Student: The target is a SET domain-containing protein: MYRPLPDGLTIKESNVQGLGLFATKDFDADIVLGIVHIQNKNFPHGYIRTALGAFYNHSEDPNCVNVKGFWHQLPVCYLKTIRTIKAGEELTAKYTLYKDFKE

The starting minibinder is: SLSPVEILKEFLNLIFYGYTPEIYKIQGKILLKMMAKTPEDLEEGLKVIDEATEEYKKEWEARQ

Modelled complex:
């Protein structure tokens, strides 16, 4: 069965912007939630989105950040928490802000 | 510890469900080409992609 979201996350209507990504459990700060993009020049726009990557909303005051990295030698982007998140909170990131996963 | 085809299966389960089945299949083939190390990986991976695309197509059509 196609199950594209990491444990503790769900999709529901956002009060602000259509559908959104929501926590169903508490998360500490600095927790890697999962892959949001798989990057390759041959994909449309240079990447393909995962379901996780398709449903988080943009915020200028986010509780998550995008982090560039690798998964099995594939260049990917992860979604990571930057503060404590309580169950029921919407997860957001600033779309134009990326950090390096290693170094 | 995971084979190239096992890694492919994991990524096929992560791909955004808003893509058409045709685009889903193309993306699966790109991923297979990036990971495959042997001709056998390509052959097995193409079968995996065909099976995954049929499952994805059923779910995609149900959402239309």
């Amino acid at each position: 069965m196609y199950r594209p979201l990491p444990d503790g996350l769900t999709i529901k209507e956002s009060n602000v912007q259509g559908l959104g990504l929501f926590a169903t459990k508490d998360f500490d700060a600095d927790i890697v939630l999962g892959i949001v993009h798989i990057q390759n020049k041959n994909f449309p726009h240079g990447y393909i989105r995962t379901a996780l990557g398709a449903f988080y909303n943009h915020s200028e005051d986010p509780n998550c950040v995008n982090v560039k990295g690798f998964w099995h030698q594939l260049p990917v982007c992860y979604l990571k928490t930057i503060r404590t998140i309580k169950a029921g909170e919407e997860l957001t990131a600033k779309y134009t802000l990326y950090k390096d996963f290693k170094e | 510890s995971l084979s190239p085809v096992e890694i492919l299966k994991e990524f096929l389960n992560l791909i955004f469900y808003g893509y058409t089945p045709e685009i889903y299949k193309i993306q699966g083939k790109i991923l297979l080409k990036m990971m495959a190390k042997t001709p056998e990986d390509l052959e097995e991976g193409l079968k995996v992609i065909d099976e995954a695309t049929e499952e994805y197509k059923k779910e995609w059509e149900a959402r239309q």

Tutor: All structures here, and all verdicts on binding, are computed rather than measured.

Student: Does mutating the binder with Met34Glu and Asp50Glu help or hurt?

Tutor: It helps, by prediction, and this design becomes the incumbent. In helix 2, Met34 rests against target Asn40 and Leu74, whereas Glu34 hydrogen-bonds to target Asn42, plausibly suiting that polar loop. Position 50, in helix 3, makes no lasting contact either way, but the two effects cannot be separated.

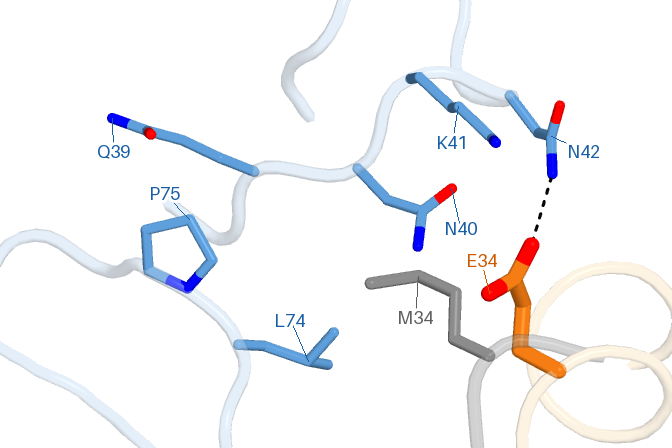
Met34Glu near target Asn40, Asn42 and Leu74, with the old side chain gray, the new one orange and target residues blue. Here and below, any dashes link polar atoms that lie close in one sampled model; the description keeps to bonds found in a majority of the models.

Student: Is Leu14His with Glu34Asp an upgrade?

Tutor: No, a large predicted downgrade, with no reliable placement on the target. Leu14, in helix 1, nestles against target Thr50 and Trp71 and shares a backbone hydrogen bond with target Ala51. Histidine may be too polar there, and aspartate may be too short to reach target Asn42.

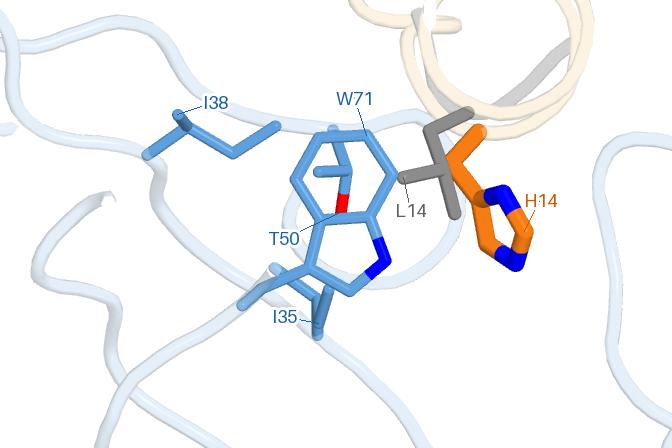
Leu14His, laid onto the earlier design's pose, near target Thr50 and Trp71.

Student: Quick sanity check on Asn13Phe: gain, loss, or wash?

Tutor: A predicted loss. Asn13, in helix 1, touches target Arg3, while phenylalanine reaches target Pro4 too. The contacts don't explain the setback, but touching more evidently need not mean doing better.

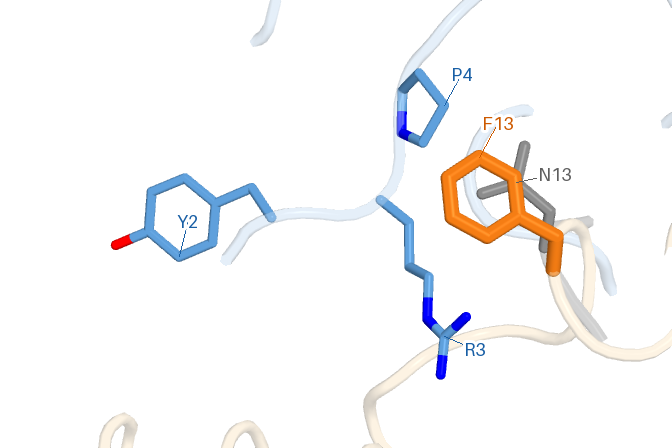
Asn13Phe beside target Tyr2, Arg3 and Pro4.

Student: Do Leu14Phe, Leu31Ser and Glu55Asp help or hurt?

Tutor: They hurt badly in the model, leaving no trustworthy complex. Phenylalanine may crowd the spot by target Thr50 and Trp71. Serine replaces a hydrophobic helix 2 residue that grazes target Leu74, while Glu55, in helix 3, has no regular partner. The blame cannot be apportioned.

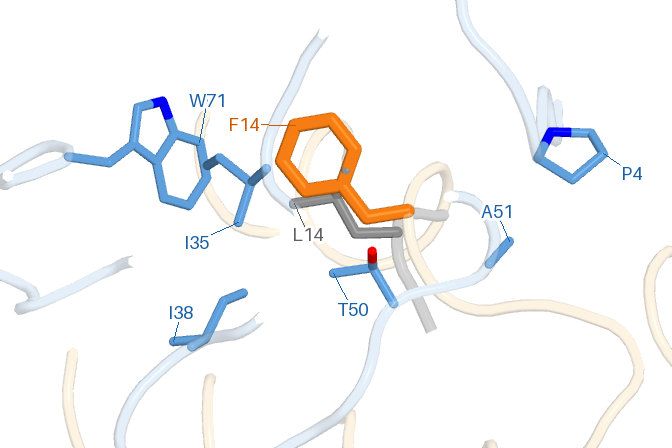
Leu14Phe among target Ile35, Ile38, Thr50 and Trp71.

Student: Is Ile7Ser with Ile30Phe an upgrade?

Tutor: No, a steep computed downgrade, and the binding mode becomes uncertain. Ile7, in helix 1, lies against target Trp71 and His72; Ile30, in helix 2, meets target Asn42 and Phe43. Small, polar serine probably covers those rings poorly, and phenylalanine may be too bulky.

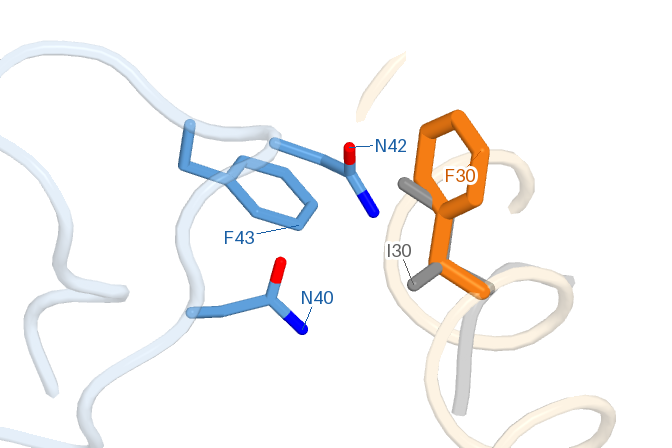
Ile30Phe near target Asn40, Asn42 and Phe43.

Student: And Leu31Ile: gain, loss, or wash?

Tutor: A predicted gain, so it joins the incumbent. Leu31 only brushes target Leu74, but Ile31 settles against target Phe43. Branching closer to the backbone seems to put the same hydrophobic bulk where that ring can use it.

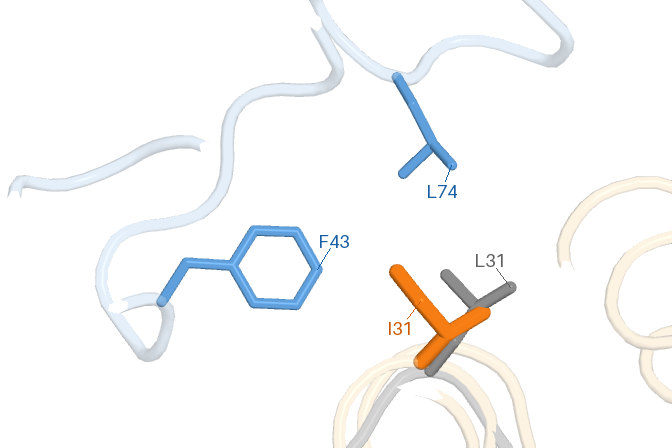
Leu31Ile with target Phe43 and Leu74.

Student: Does Met35Tyr help or hurt?

Tutor: It is predicted to hurt. In helix 2, tyrosine keeps methionine's contact with target Leu74, leans on target His72 and hydrogen-bonds to its backbone. Meanwhile, binder Phe16 trades target Pro4 for Arg49. Nothing there clearly explains the decline.

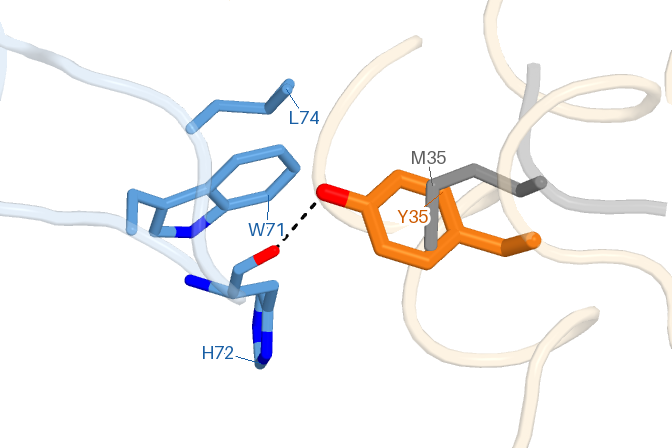
Met35Tyr beside target Trp71, His72 and Leu74.

Student: Is Leu2Pro an upgrade?

Tutor: No, a modelled downgrade. Either residue in the binder's opening loop touches target His72. Farther away, binder Leu14 loses target Thr50, and binder Phe16 moves from target Pro4 to Arg49 and Thr50. The stiffer proline might shift how the binder sits.

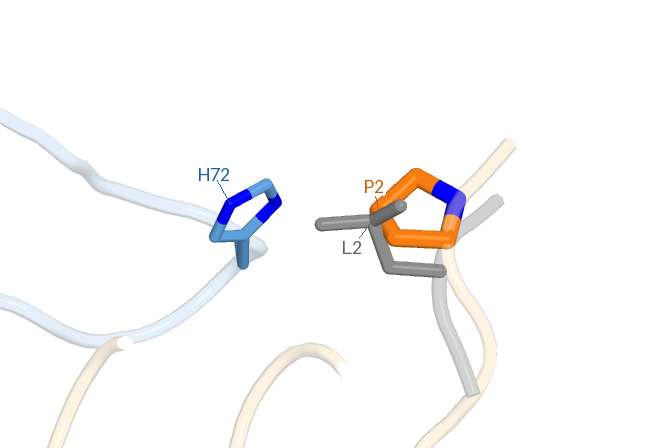
Leu2Pro next to target His72.

Student: Quick check on Lys29Ile: gain, loss, or wash?

Tutor: A large predicted loss. Neither residue at this helix 2 position consistently meets the target, so the cause is unclear. Binder Glu10 does lose its hydrogen bond to target His72, and binder Phe16 shifts again, suggesting an indirect effect.

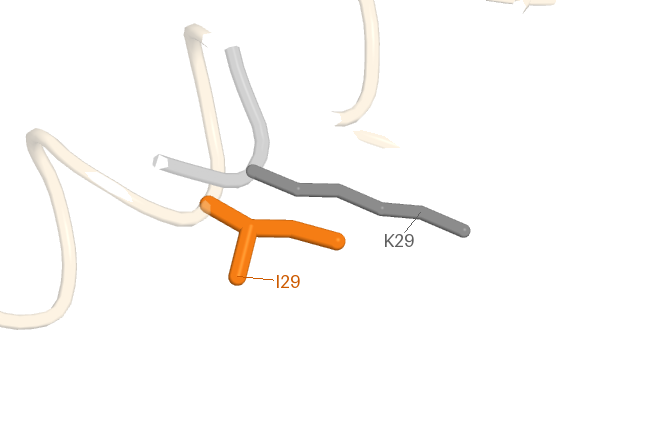
Lys29Ile, with no target residue close enough to draw.

Student: Do Tyr19Gln and Glu34Lys help or hurt?

Tutor: They hurt, according to the prediction. Tyr19, in the loop after helix 1, hydrogen-bonds to the backbone of target Arg49; the shorter glutamine holds no contact. Lys34 rests on target Leu74, whereas Glu34 now just skims target Asn40 and Asn42. The lost bond is a plausible, unproven cause.

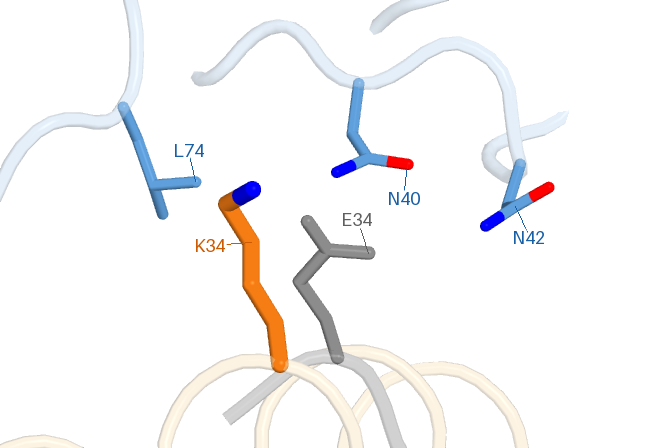
Glu34Lys near target Asn40, Asn42 and Leu74.

Student: Is combining Leu2Pro, Gln27Leu and Met35Tyr an upgrade?

Tutor: Yes, a predicted upgrade, and all three are kept. In helix 2, Gln27 touches target Ile48, while Leu27 also engages target Phe43, a natural match of hydrophobic groups. Pro2 and Tyr35 both meet target His72. Each of those two hurts alone, which points toward Leu27, though the gain may depend on the combination.

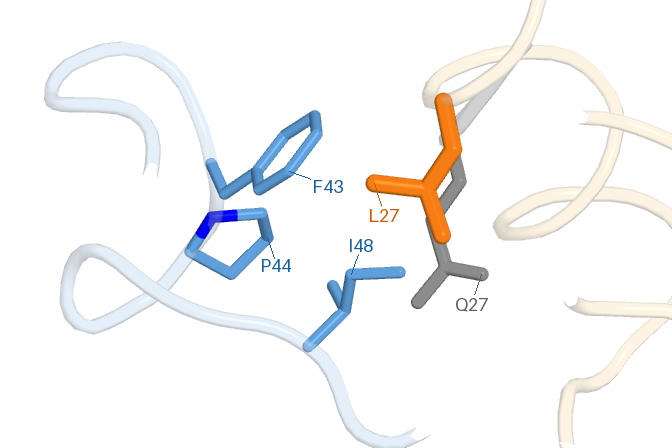
Gln27Leu with target Phe43, Pro44 and Ile48.

Student: Then Leu27Val: gain, loss, or wash?

Tutor: A heavy computed loss, without a dependable bound arrangement. Valine is hydrophobic too, but shorter than leucine or glutamine and less comfortable in helices. Reach toward target Phe43 and Ile48 probably matters.

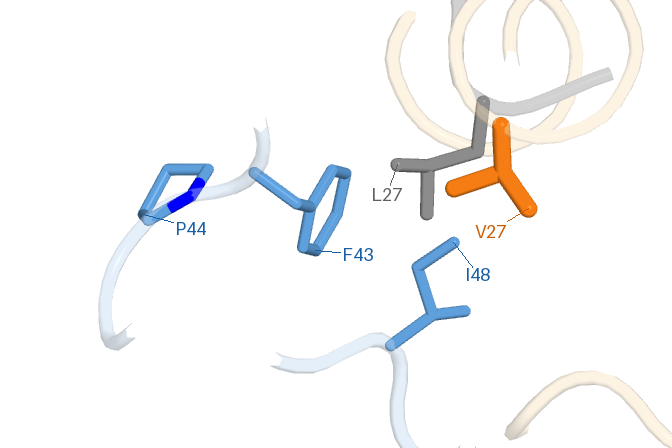
Leu27Val near target Phe43, Pro44 and Ile48.

Student: Do Leu14Gly, Tyr17Arg and Tyr19Leu help or hurt?

Tutor: They hurt severely in the prediction, which cannot place the binder reliably. Glycine removes the side chain facing target Thr50 and Trp71. Arginine brings charge where the binder's loop residue Tyr17 covers target Ala51, Ala54 and Phe55. Leucine has no hydroxyl to offer target Arg49's backbone. Any could contribute.

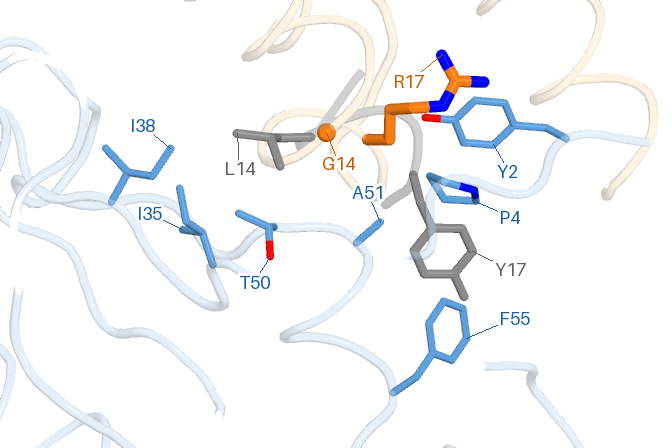
Tyr17Arg and Leu14Gly, laid onto the earlier design's pose, near target Thr50, Ala51 and Phe55.

Student: Is Ile7Arg with Glu10Arg an upgrade?

Tutor: No, a major predicted downgrade, with the docking left unresolved. In helix 1, Ile7 presses against target Trp71 and His72, and Glu10 hydrogen-bonds to both. Two long, positive side chains likely make poor substitutes for a hydrophobic surface and a hydrogen-bond acceptor.

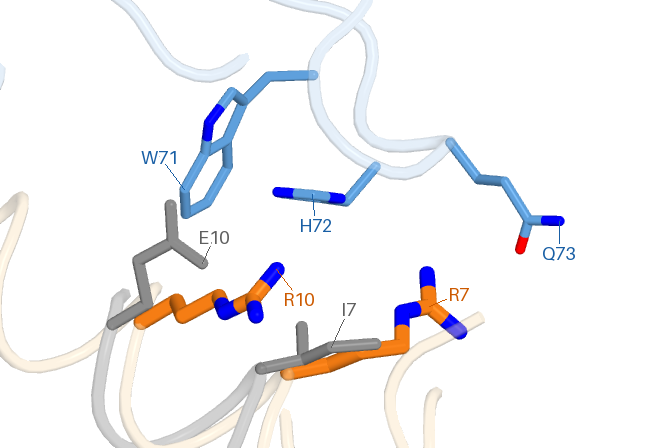
Glu10Arg and Ile7Arg beside target Trp71, His72 and Gln73.

Student: Sanity check on Ile23Met with Tyr24Phe: gain, loss, or wash?

Tutor: A modelled gain, giving a new incumbent. Neither original helix 2 residue holds a target contact. Flexible Met23 reaches target Pro44, while Phe24 stays unengaged. Binder Asn13 and Ala52 also pick up target Tyr2. Broader coverage may help, but the credit goes to the pair.

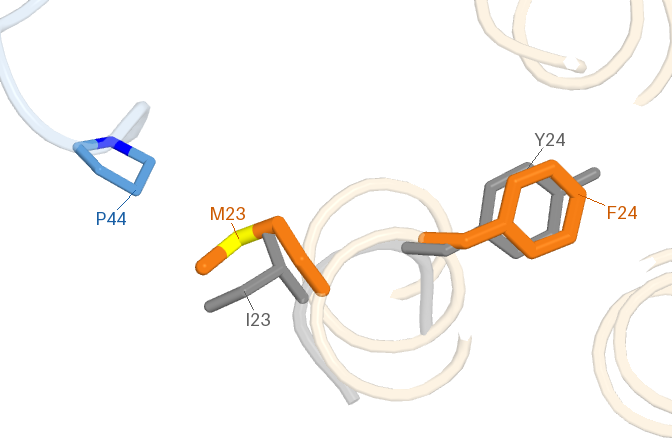
Ile23Met and Tyr24Phe with target Pro44.

Student: Do Leu12Gly, Ile15Leu and Tyr17Leu help or hurt?

Tutor: They are predicted to hurt greatly. Gly12 nearly loses leucine's contact with target Tyr2 and may loosen helix 1. Position 15 goes from grazing target Ile48 to a backbone hydrogen bond with that tyrosine, and position 17 leaves target Phe55 for it too. Binder Asn13 also loses target Tyr2 and Arg3. No single mutation can be blamed.

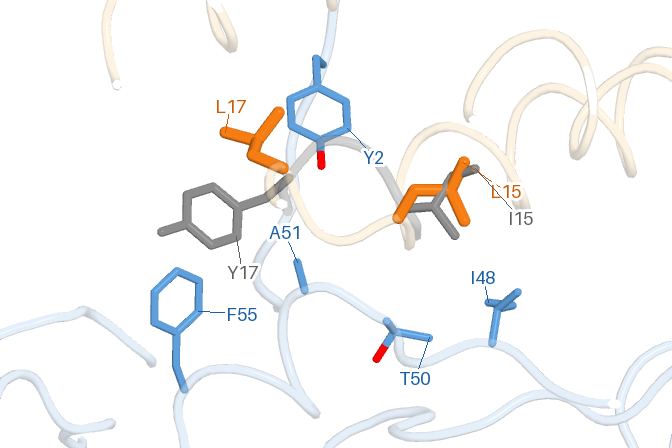
Ile15Leu and Tyr17Leu near target Tyr2, Ile48 and Phe55.

Student: Is Pro4Ala an upgrade?

Tutor: Yes, a computed upgrade, and it is kept. Neither residue, early in helix 1, has a stable target contact. However, binder Tyr17 regains target Ala54 and binder Glu55 reaches target Tyr2, so alanine may subtly adjust the fit.

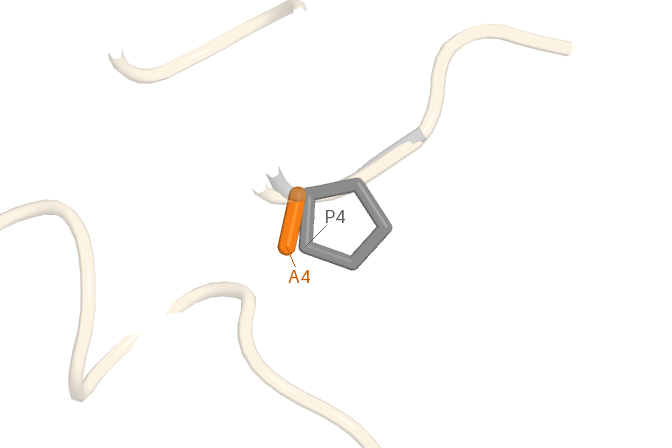
Pro4Ala, with no target residue close enough to draw.

Student: Which design is best overall?

Tutor: This incumbent, predicted to be far better than the start, with a confidently modelled interface. It carries Leu2Pro, Pro4Ala, Ile23Met, Tyr24Phe, Gln27Leu, Leu31Ile, Met34Glu, Met35Tyr and Asp50Glu.

Its sequence is: SPSAVEILKEFLNLIFYGYTPEMFKILGKIILKEYAKTPEDLEEGLKVIEEATEEYKKEWEARQ

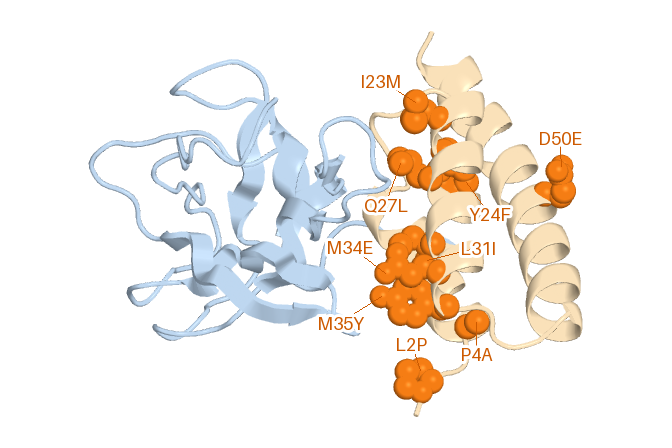
The final complex, with the target pale blue, the binder pale orange and side chains that differ from the start as orange spheres.

Student: What does this target want from a binder?

Tutor: The predictions favor well-shaped hydrophobic side chains around target Phe43, Pro44 and Ile48, supplied by binder Phe11, Met23, Leu27, Ile30 and Ile31. Single mutations support leucine over valine at 27 and isoleucine over leucine at 31.

Around target Trp71 and His72, they favor binder Ile7 for packing and Glu10 for hydrogen bonding. They also favor aliphatic Leu14 by target Thr50, aromatic Tyr17 against target Phe55, Tyr19's hydroxyl at target Arg49's backbone and polar Glu34 near target Asn40, though that evidence comes from combined mutations.

They disfavor Asn13Phe, Lys29Ile, and either Leu2Pro or Met35Tyr on its own. Every design replacing binder Ile7, Leu14 or Tyr17 is predicted to fare far worse, so those are best left in place.